Single replacements in a minibinder against a RelE/ParE family toxin

The target is a RelE/ParE family toxin from a type II toxin-antitoxin system of Clostridiaceae, and the sequence used may be one domain of the protein. The site of interest is mostly helical, with a short loop, and it mixes charged side chains with aliphatic and aromatic ones.

Target sequence: MQVPTYKTGGGKDIIREFLDRLDVAESTEGYFILAELKKRGMDFLDSANTRHIENKLREIKFRRHNRIFYVLFDEENIYLLHACKKQKGKAEQQDLDKARKRARMIGRS

Starting binder, 94 residues: QKFSKKELKEIKRIAHEILVEILFEEKSYDDYTLEDMAEIIKLVIKEVKKRGNPSNLRKLIKKLLKKFIKSFKKAKKKQKKKKKKKKKKKKKKQ

A model of the two together, with the target as the first chain:
């Protein structure tokens, strides 16, 4: 499975930027998730700690506090939109809104 | 020892990417825990810091990863054999 990630207008890979800010243990788990998606695809996702949010938008949770938002178009097509630490209240809504906006942008082509 | 925060971040990123590539290519990825992988990454970062700023950072990291993976492969093989012997011994006592 190919695992494209959202990039800013300047080409910044926001998923990798988030993972690189974590300590080695957490970033290793984050990169493990990326590798499992590439190698195992749906077999990994079926066993992973995931949650359906709305429409095609989903999240992967790891290390209790880390979230990777993604859309799954079909069993072979995924797109990673946003990554963040778990937040509460307004901050949580801001992260969700970023993921929603990016999901709509990709869906429009 | 004189790597900036930005350079250390790049070393860590490259190390993670290449580690995963090697383990999947060798079909040995499932033999390693997250703790094993984190330890291998820490050893690579330590060795890169010790050697200083190489002319080809990516090539050095790949070489170091292959070395440390080989060492961990040997240790895991020994641990697996030891675990099987211990289990056999436990059954015999019952």

On the target, the site runs from Arg16 to Lys39. All structures and outcomes described here come from computation, and no binding has been tested at the bench. Each candidate carries one new replacement and is compared with the baseline, the best design so far. The first baseline is the starting binder, which cannot be placed on the target with confidence.

The first candidate, K93N, is expected to help. Binder position 93 lies in helix 3, near the end of a lysine-rich tail, and the new asparagine makes no consistent contact with the target. Removing one of many crowded positive charges might affect the binder itself, but the contacts do not explain the gain. K93N enters the baseline.

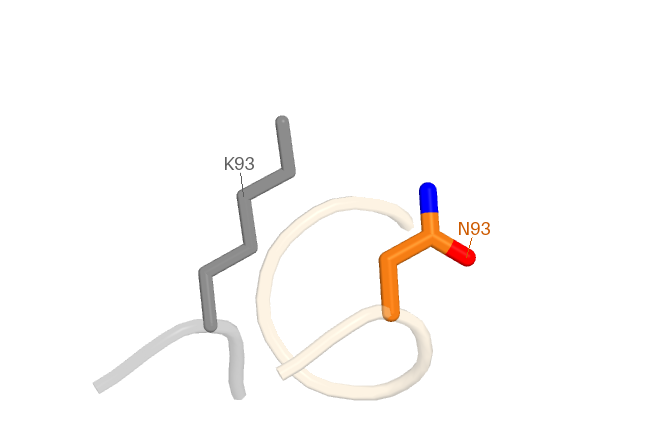
K93N with the old binder laid onto the new pose, the old side chain gray and the new one orange; target residues, blue in these close-ups, are too distant to appear here. These views use one predicted model apiece and draw its polar contacts as dashes; the text counts only contacts that most of the models share.

Y29F is expected to hurt badly. In the baseline, Tyr29 sits in a binder loop and rests against the target's Phe32, whereas the candidate has no reliable placement. Phenylalanine keeps the ring and lacks only the hydroxyl, so an aromatic ring alone appears insufficient. The contacts do not reveal what the hydroxyl contributes. Tyr29 stays.

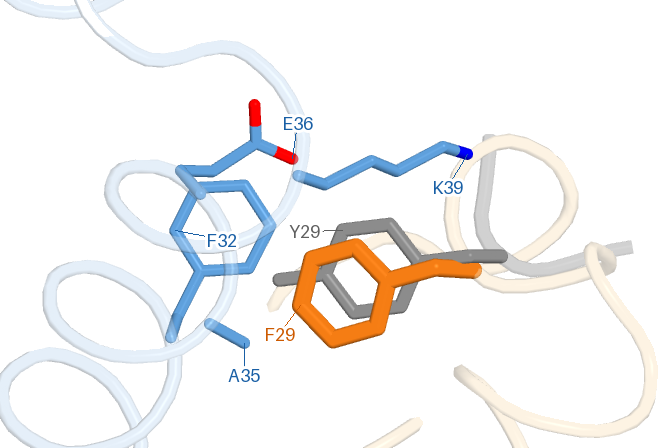
Y29F beside target residues Phe32, Ala35, Glu36 and Lys39.

In the binder's helix 2, M37Q is expected to hurt. Met37 also lies against the target's Phe32, and with glutamine the docking becomes uncertain. The two side chains are similar in length, but glutamine ends in a polar amide, which probably makes a poorer cover for an aromatic ring than methionine's thioether. The baseline keeps methionine.

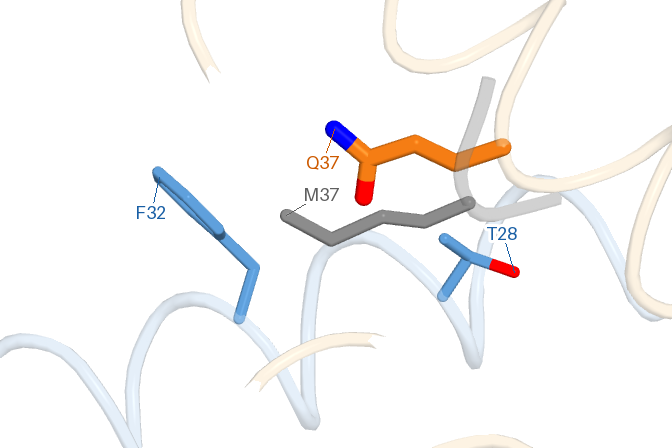
M37Q with target residues Thr28 and Phe32.

One turn further along that helix, I41Y is expected to hurt severely. The binder's Ile41 meets the target's Val24, a pairing of two compact, branched hydrocarbon side chains. Tyrosine brings a large, flat ring and a hydroxyl, either of which could be hard to accommodate, and no dependable pose is found. The replacement is dropped.

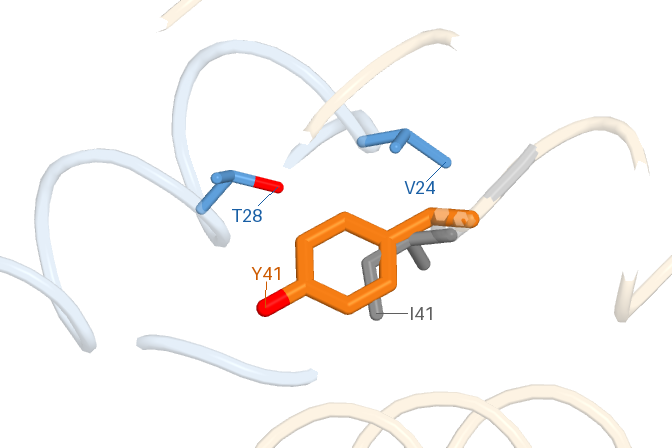
I41Y laid onto the earlier design's pose, with target residues Val24 and Thr28.

The charge reversal E17K, in binder helix 1, is expected to hurt a great deal. The binder's Glu17 only grazes the target's Arg16, yet the lysine candidate cannot be docked convincingly. Charges interact over a distance, so the likely cause is that an attraction to the arginine becomes a repulsion. A light contact is not necessarily a dispensable one, and Glu17 remains.

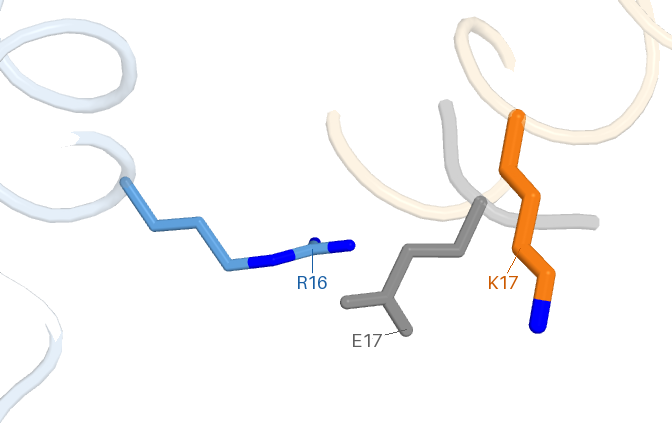
E17K near the target's Arg16.

Next door, H16D is expected to hurt greatly. The binder's His16 lies against Ser27, Thr28 and Tyr31 of the target and forms a hydrogen bond with Thr28. With aspartate, the pose is no longer trustworthy. This shorter, negatively charged side chain may be costly to shield from water among uncharged neighbors, and it normally cannot donate a hydrogen bond. The baseline is unchanged.

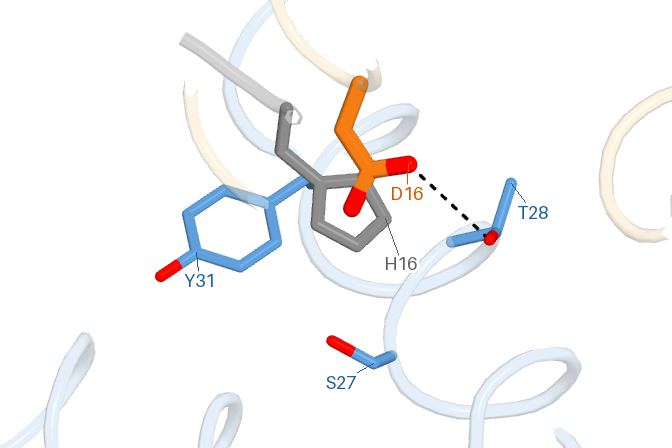
H16D among target residues Ser27, Thr28 and Tyr31.

L34M is expected to hurt by a wide margin. Leu34, in binder helix 2, fits against the target's Glu29 and Phe32, while the methionine version has no well-defined position on the target. Both residues are hydrophobic, which suggests that shape matters here: a flexible, unbranched chain may fill the space less well than leucine's forked end. Leucine is retained.

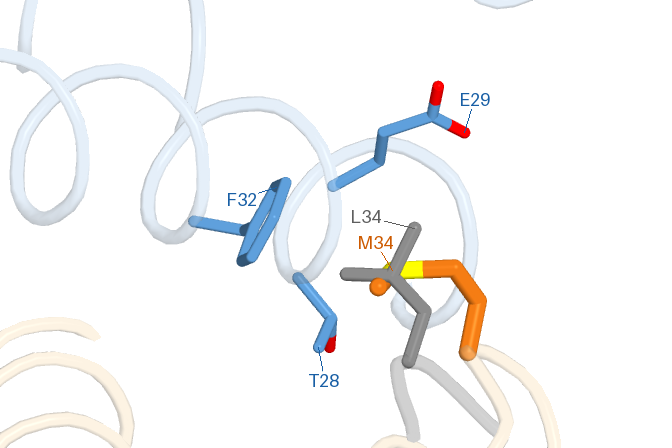
L34M with target residues Thr28, Glu29 and Phe32.

Back in helix 1, R13L is expected to hurt heavily. The binder's Arg13 forms salt bridges with the target's Glu17 and Asp20 and also lies against Asp20. Its broad, positively charged guanidinium group can serve two carboxylates at once. Leucine can pair with neither, which plausibly explains why the candidate lacks a credible pose. It is set aside.

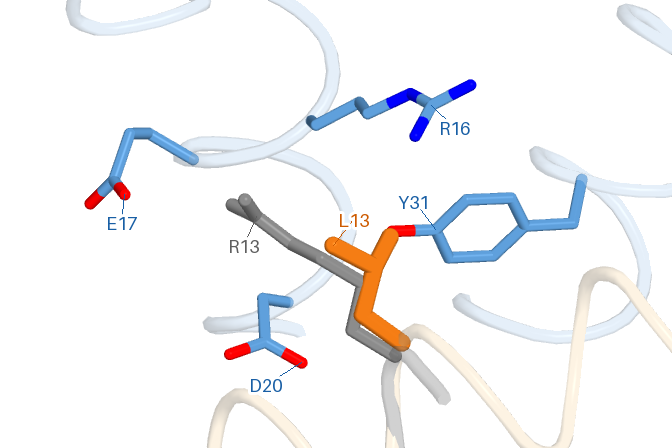
R13L with target residues Arg16, Glu17, Asp20 and Tyr31.

The candidate I41F is expected to hurt sharply. In place of the contact between the binder's Ile41 and the target's Val24, the prediction gives only an uncertain arrangement. Phenylalanine has no hydroxyl, so taken with I41Y this result points to the bulk or shape of the ring as the difficulty. Isoleucine stays.

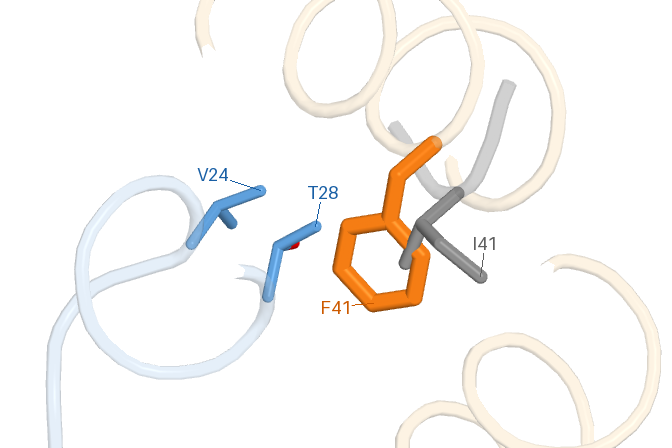
I41F beside target residues Val24 and Thr28.

K9R, in binder helix 1, is expected to help greatly. Lys9 touches the target's Asp20, and arginine keeps that contact while also reaching the target's Arg21. The positive charge near the aspartate is preserved, and the longer side chain with its flat tip covers more surface. Arginines can lie against one another despite their like charges, so the added packing may account for the gain. The baseline now carries K93N/K9R.

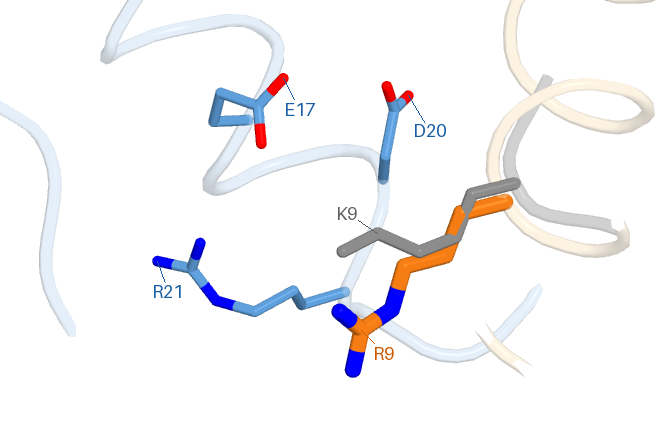
K9R with target residues Glu17, Asp20 and Arg21.

On this new baseline, R13F is expected to hurt substantially. The binder's Arg13 lies against the target's Arg16 and Asp20 and makes salt bridges to Glu17 and Asp20. Phenylalanine still touches Arg16 and picks up the target's Tyr31, but it gives up both acidic partners.

The neighboring binder residues also change partners. Arg9 leaves the target's Arg21 and forms a salt bridge with the target's Glu17, Glu10 forms one with the target's Arg16, and Lys12 trades packing against the target's Asp20 for a hydrogen bond to Ser27. These new interactions apparently cannot make up for the losses. As with leucine, a hydrophobic side chain seems a poor substitute for the charge, and Arg13 is kept.

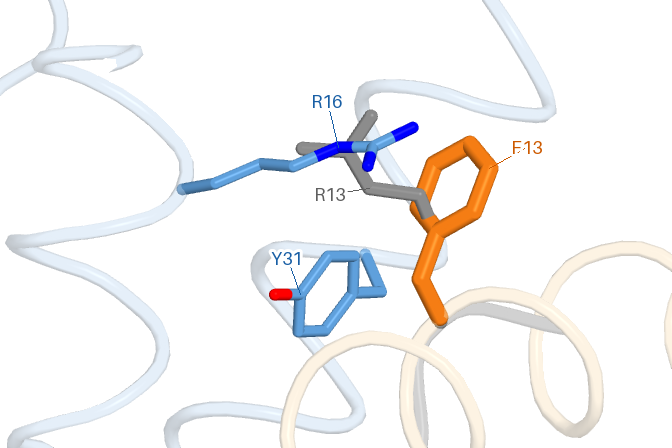
R13F with the old binder laid onto the new pose, showing target residues Arg16 and Tyr31.

In helix 2, K42A is expected to hurt considerably. The binder's Lys42 rests on the target's Val24, a reminder that lysine has a hydrocarbon stem as well as a charged tip. Alanine removes the tip and most of the stem, and the complex is no longer predicted with assurance. This candidate cannot separate the two losses, and it is not adopted.

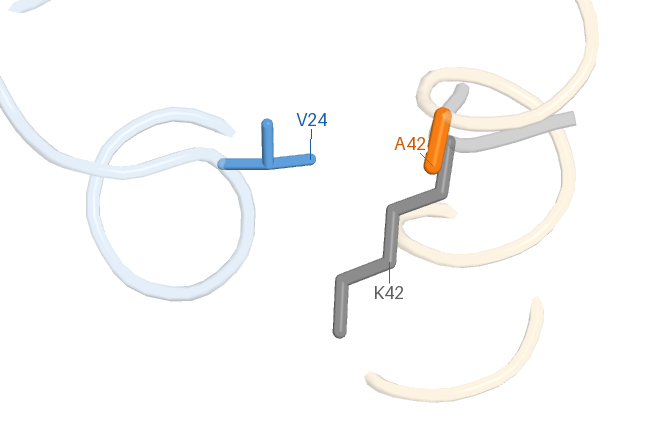
K42A next to the target's Val24.

Tried again, now alongside Arg9, I41F is once more expected to hurt severely. The binder's Ile41 still contacts the target's Val24 in the baseline, and phenylalanine again leaves the placement in doubt. The improvement in helix 1 evidently does not make helix 2 tolerant of a ring here, so the baseline stands.

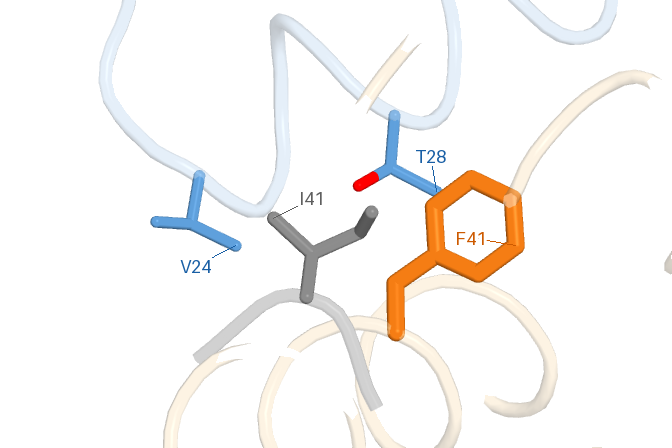
I41F in the Arg9 binder, with target residues Val24 and Thr28.

K42I is expected to hurt, though less than K42A. Isoleucine preserves the contact that the binder's Lys42 makes with the target's Val24, which may explain why it fares better than alanine. That contact does not explain why it falls short of lysine, whose reach, charge or greater ease in a helix could all contribute. Lysine remains.

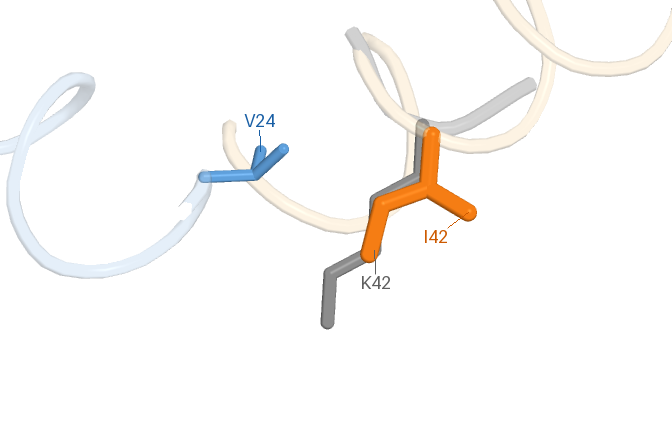
K42I next to the target's Val24.

The replacement H16N is expected to help. Like histidine, asparagine at this helix 1 position forms a hydrogen bond with the target's Thr28 and lies against Thr28 and Tyr31, although it no longer touches Ser27. Meanwhile the binder's Arg13 and Glu17 both gain contact with the target's Tyr31, and the charge of the binder's Arg9 comes close to the like charge of the target's Arg21.

The smaller side chain may let the helix settle more closely around the target's tyrosine. Aspartate is nearly the same size as asparagine yet fared badly, albeit on an earlier baseline, so the position appears to favor a neutral group that can donate a hydrogen bond. The baseline becomes K93N/K9R/H16N.

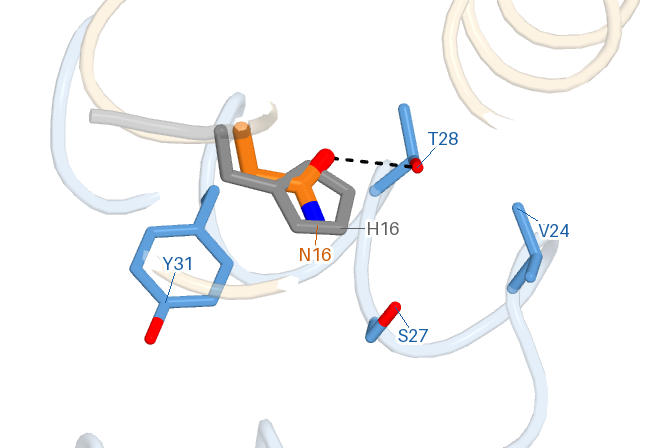
H16N among target residues Val24, Ser27, Thr28 and Tyr31.

In the binder's loop, Y29D is expected to hurt. Tyr29 lies against the target's Phe32, whereas aspartate finds no lasting partner on the target. The binder's Val20 also loses contact with Phe32, while its Met37 gains one with the target's Thr28. Poorer coverage of Phe32 is a plausible cause, but the larger penalty for Y29F on an earlier baseline shows that retaining a ring is no guarantee. Tyrosine outperforms both alternatives and is kept.

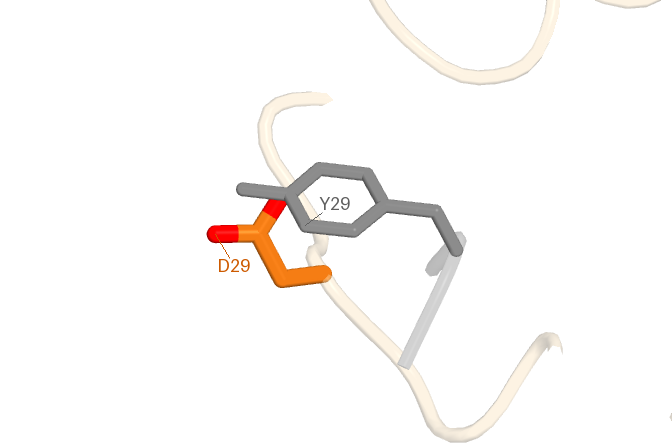
Y29D with the old binder laid onto the new pose and no target residue near enough to be drawn.

R13P is expected to hurt very much. The binder's Arg13 now contacts the target's Arg16, Asp20 and Tyr31 and retains its salt bridges to Glu17 and Asp20, while the proline candidate yields no convincing complex. Like leucine and phenylalanine, proline removes the positive charge. It also lacks a backbone amide hydrogen and may distort helix 1. It is not carried forward.

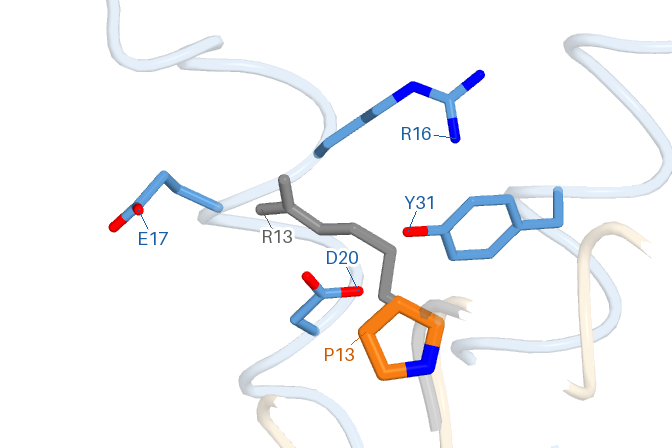
R13P with target residues Arg16, Glu17, Asp20 and Tyr31.

The best design overall is therefore K93N/K9R/H16N. It is predicted to bind far better than the starting binder, and its interface is modelled with confidence.

Final sequence: QKFSKKELREIKRIANEILVEILFEEKSYDDYTLEDMAEIIKLVIKEVKKRGNPSNLRKLIKKLLKKFIKSFKKAKKKQKKKKKKKKKKKKKNQ

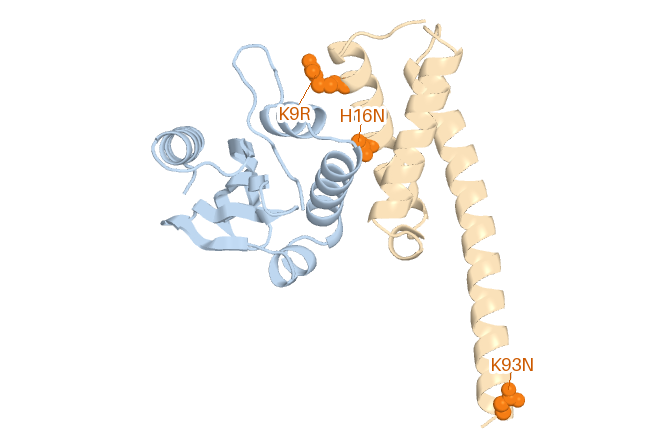
The whole final complex, with the target pale blue, the binder pale orange and the side chains that differ from the start shown as orange spheres.

The predictions favor a binder that meets the target's charged patch with charged and polar side chains from helix 1. Arginine is preferred at binder position 13, to bridge the target's Glu17 and Asp20, and at position 9, to lie across Asp20 and Arg21. Glutamate at binder position 17 pairs with the target's Arg16, and a neutral asparagine at binder position 16 bonds to the target's Thr28 beside Tyr31. The binder's Lys12, never varied, adds hydrogen bonds to the backbone of the target's Asp20 and Leu22.

The rest of the site calls for well-fitted hydrophobic contacts. The target's Phe32 is surrounded by the binder's Tyr29, Leu34 and Met37, together with the untested Val20 and Phe24. The target's Val24 is best served by a compact isoleucine at binder position 41 and a long lysine at 42. Asparagine is favored at binder position 93, although it has no evident role in the interface.

In the binder, the predictions argue against hydrophobic residues or proline at 13, a negative charge at 16, a positive charge at 17, a polar amide at 37, aromatic rings at 41 and shorter, uncharged side chains at 42. They also argue against replacing Tyr29 or Leu34, where even close chemical relatives are expected to hurt greatly.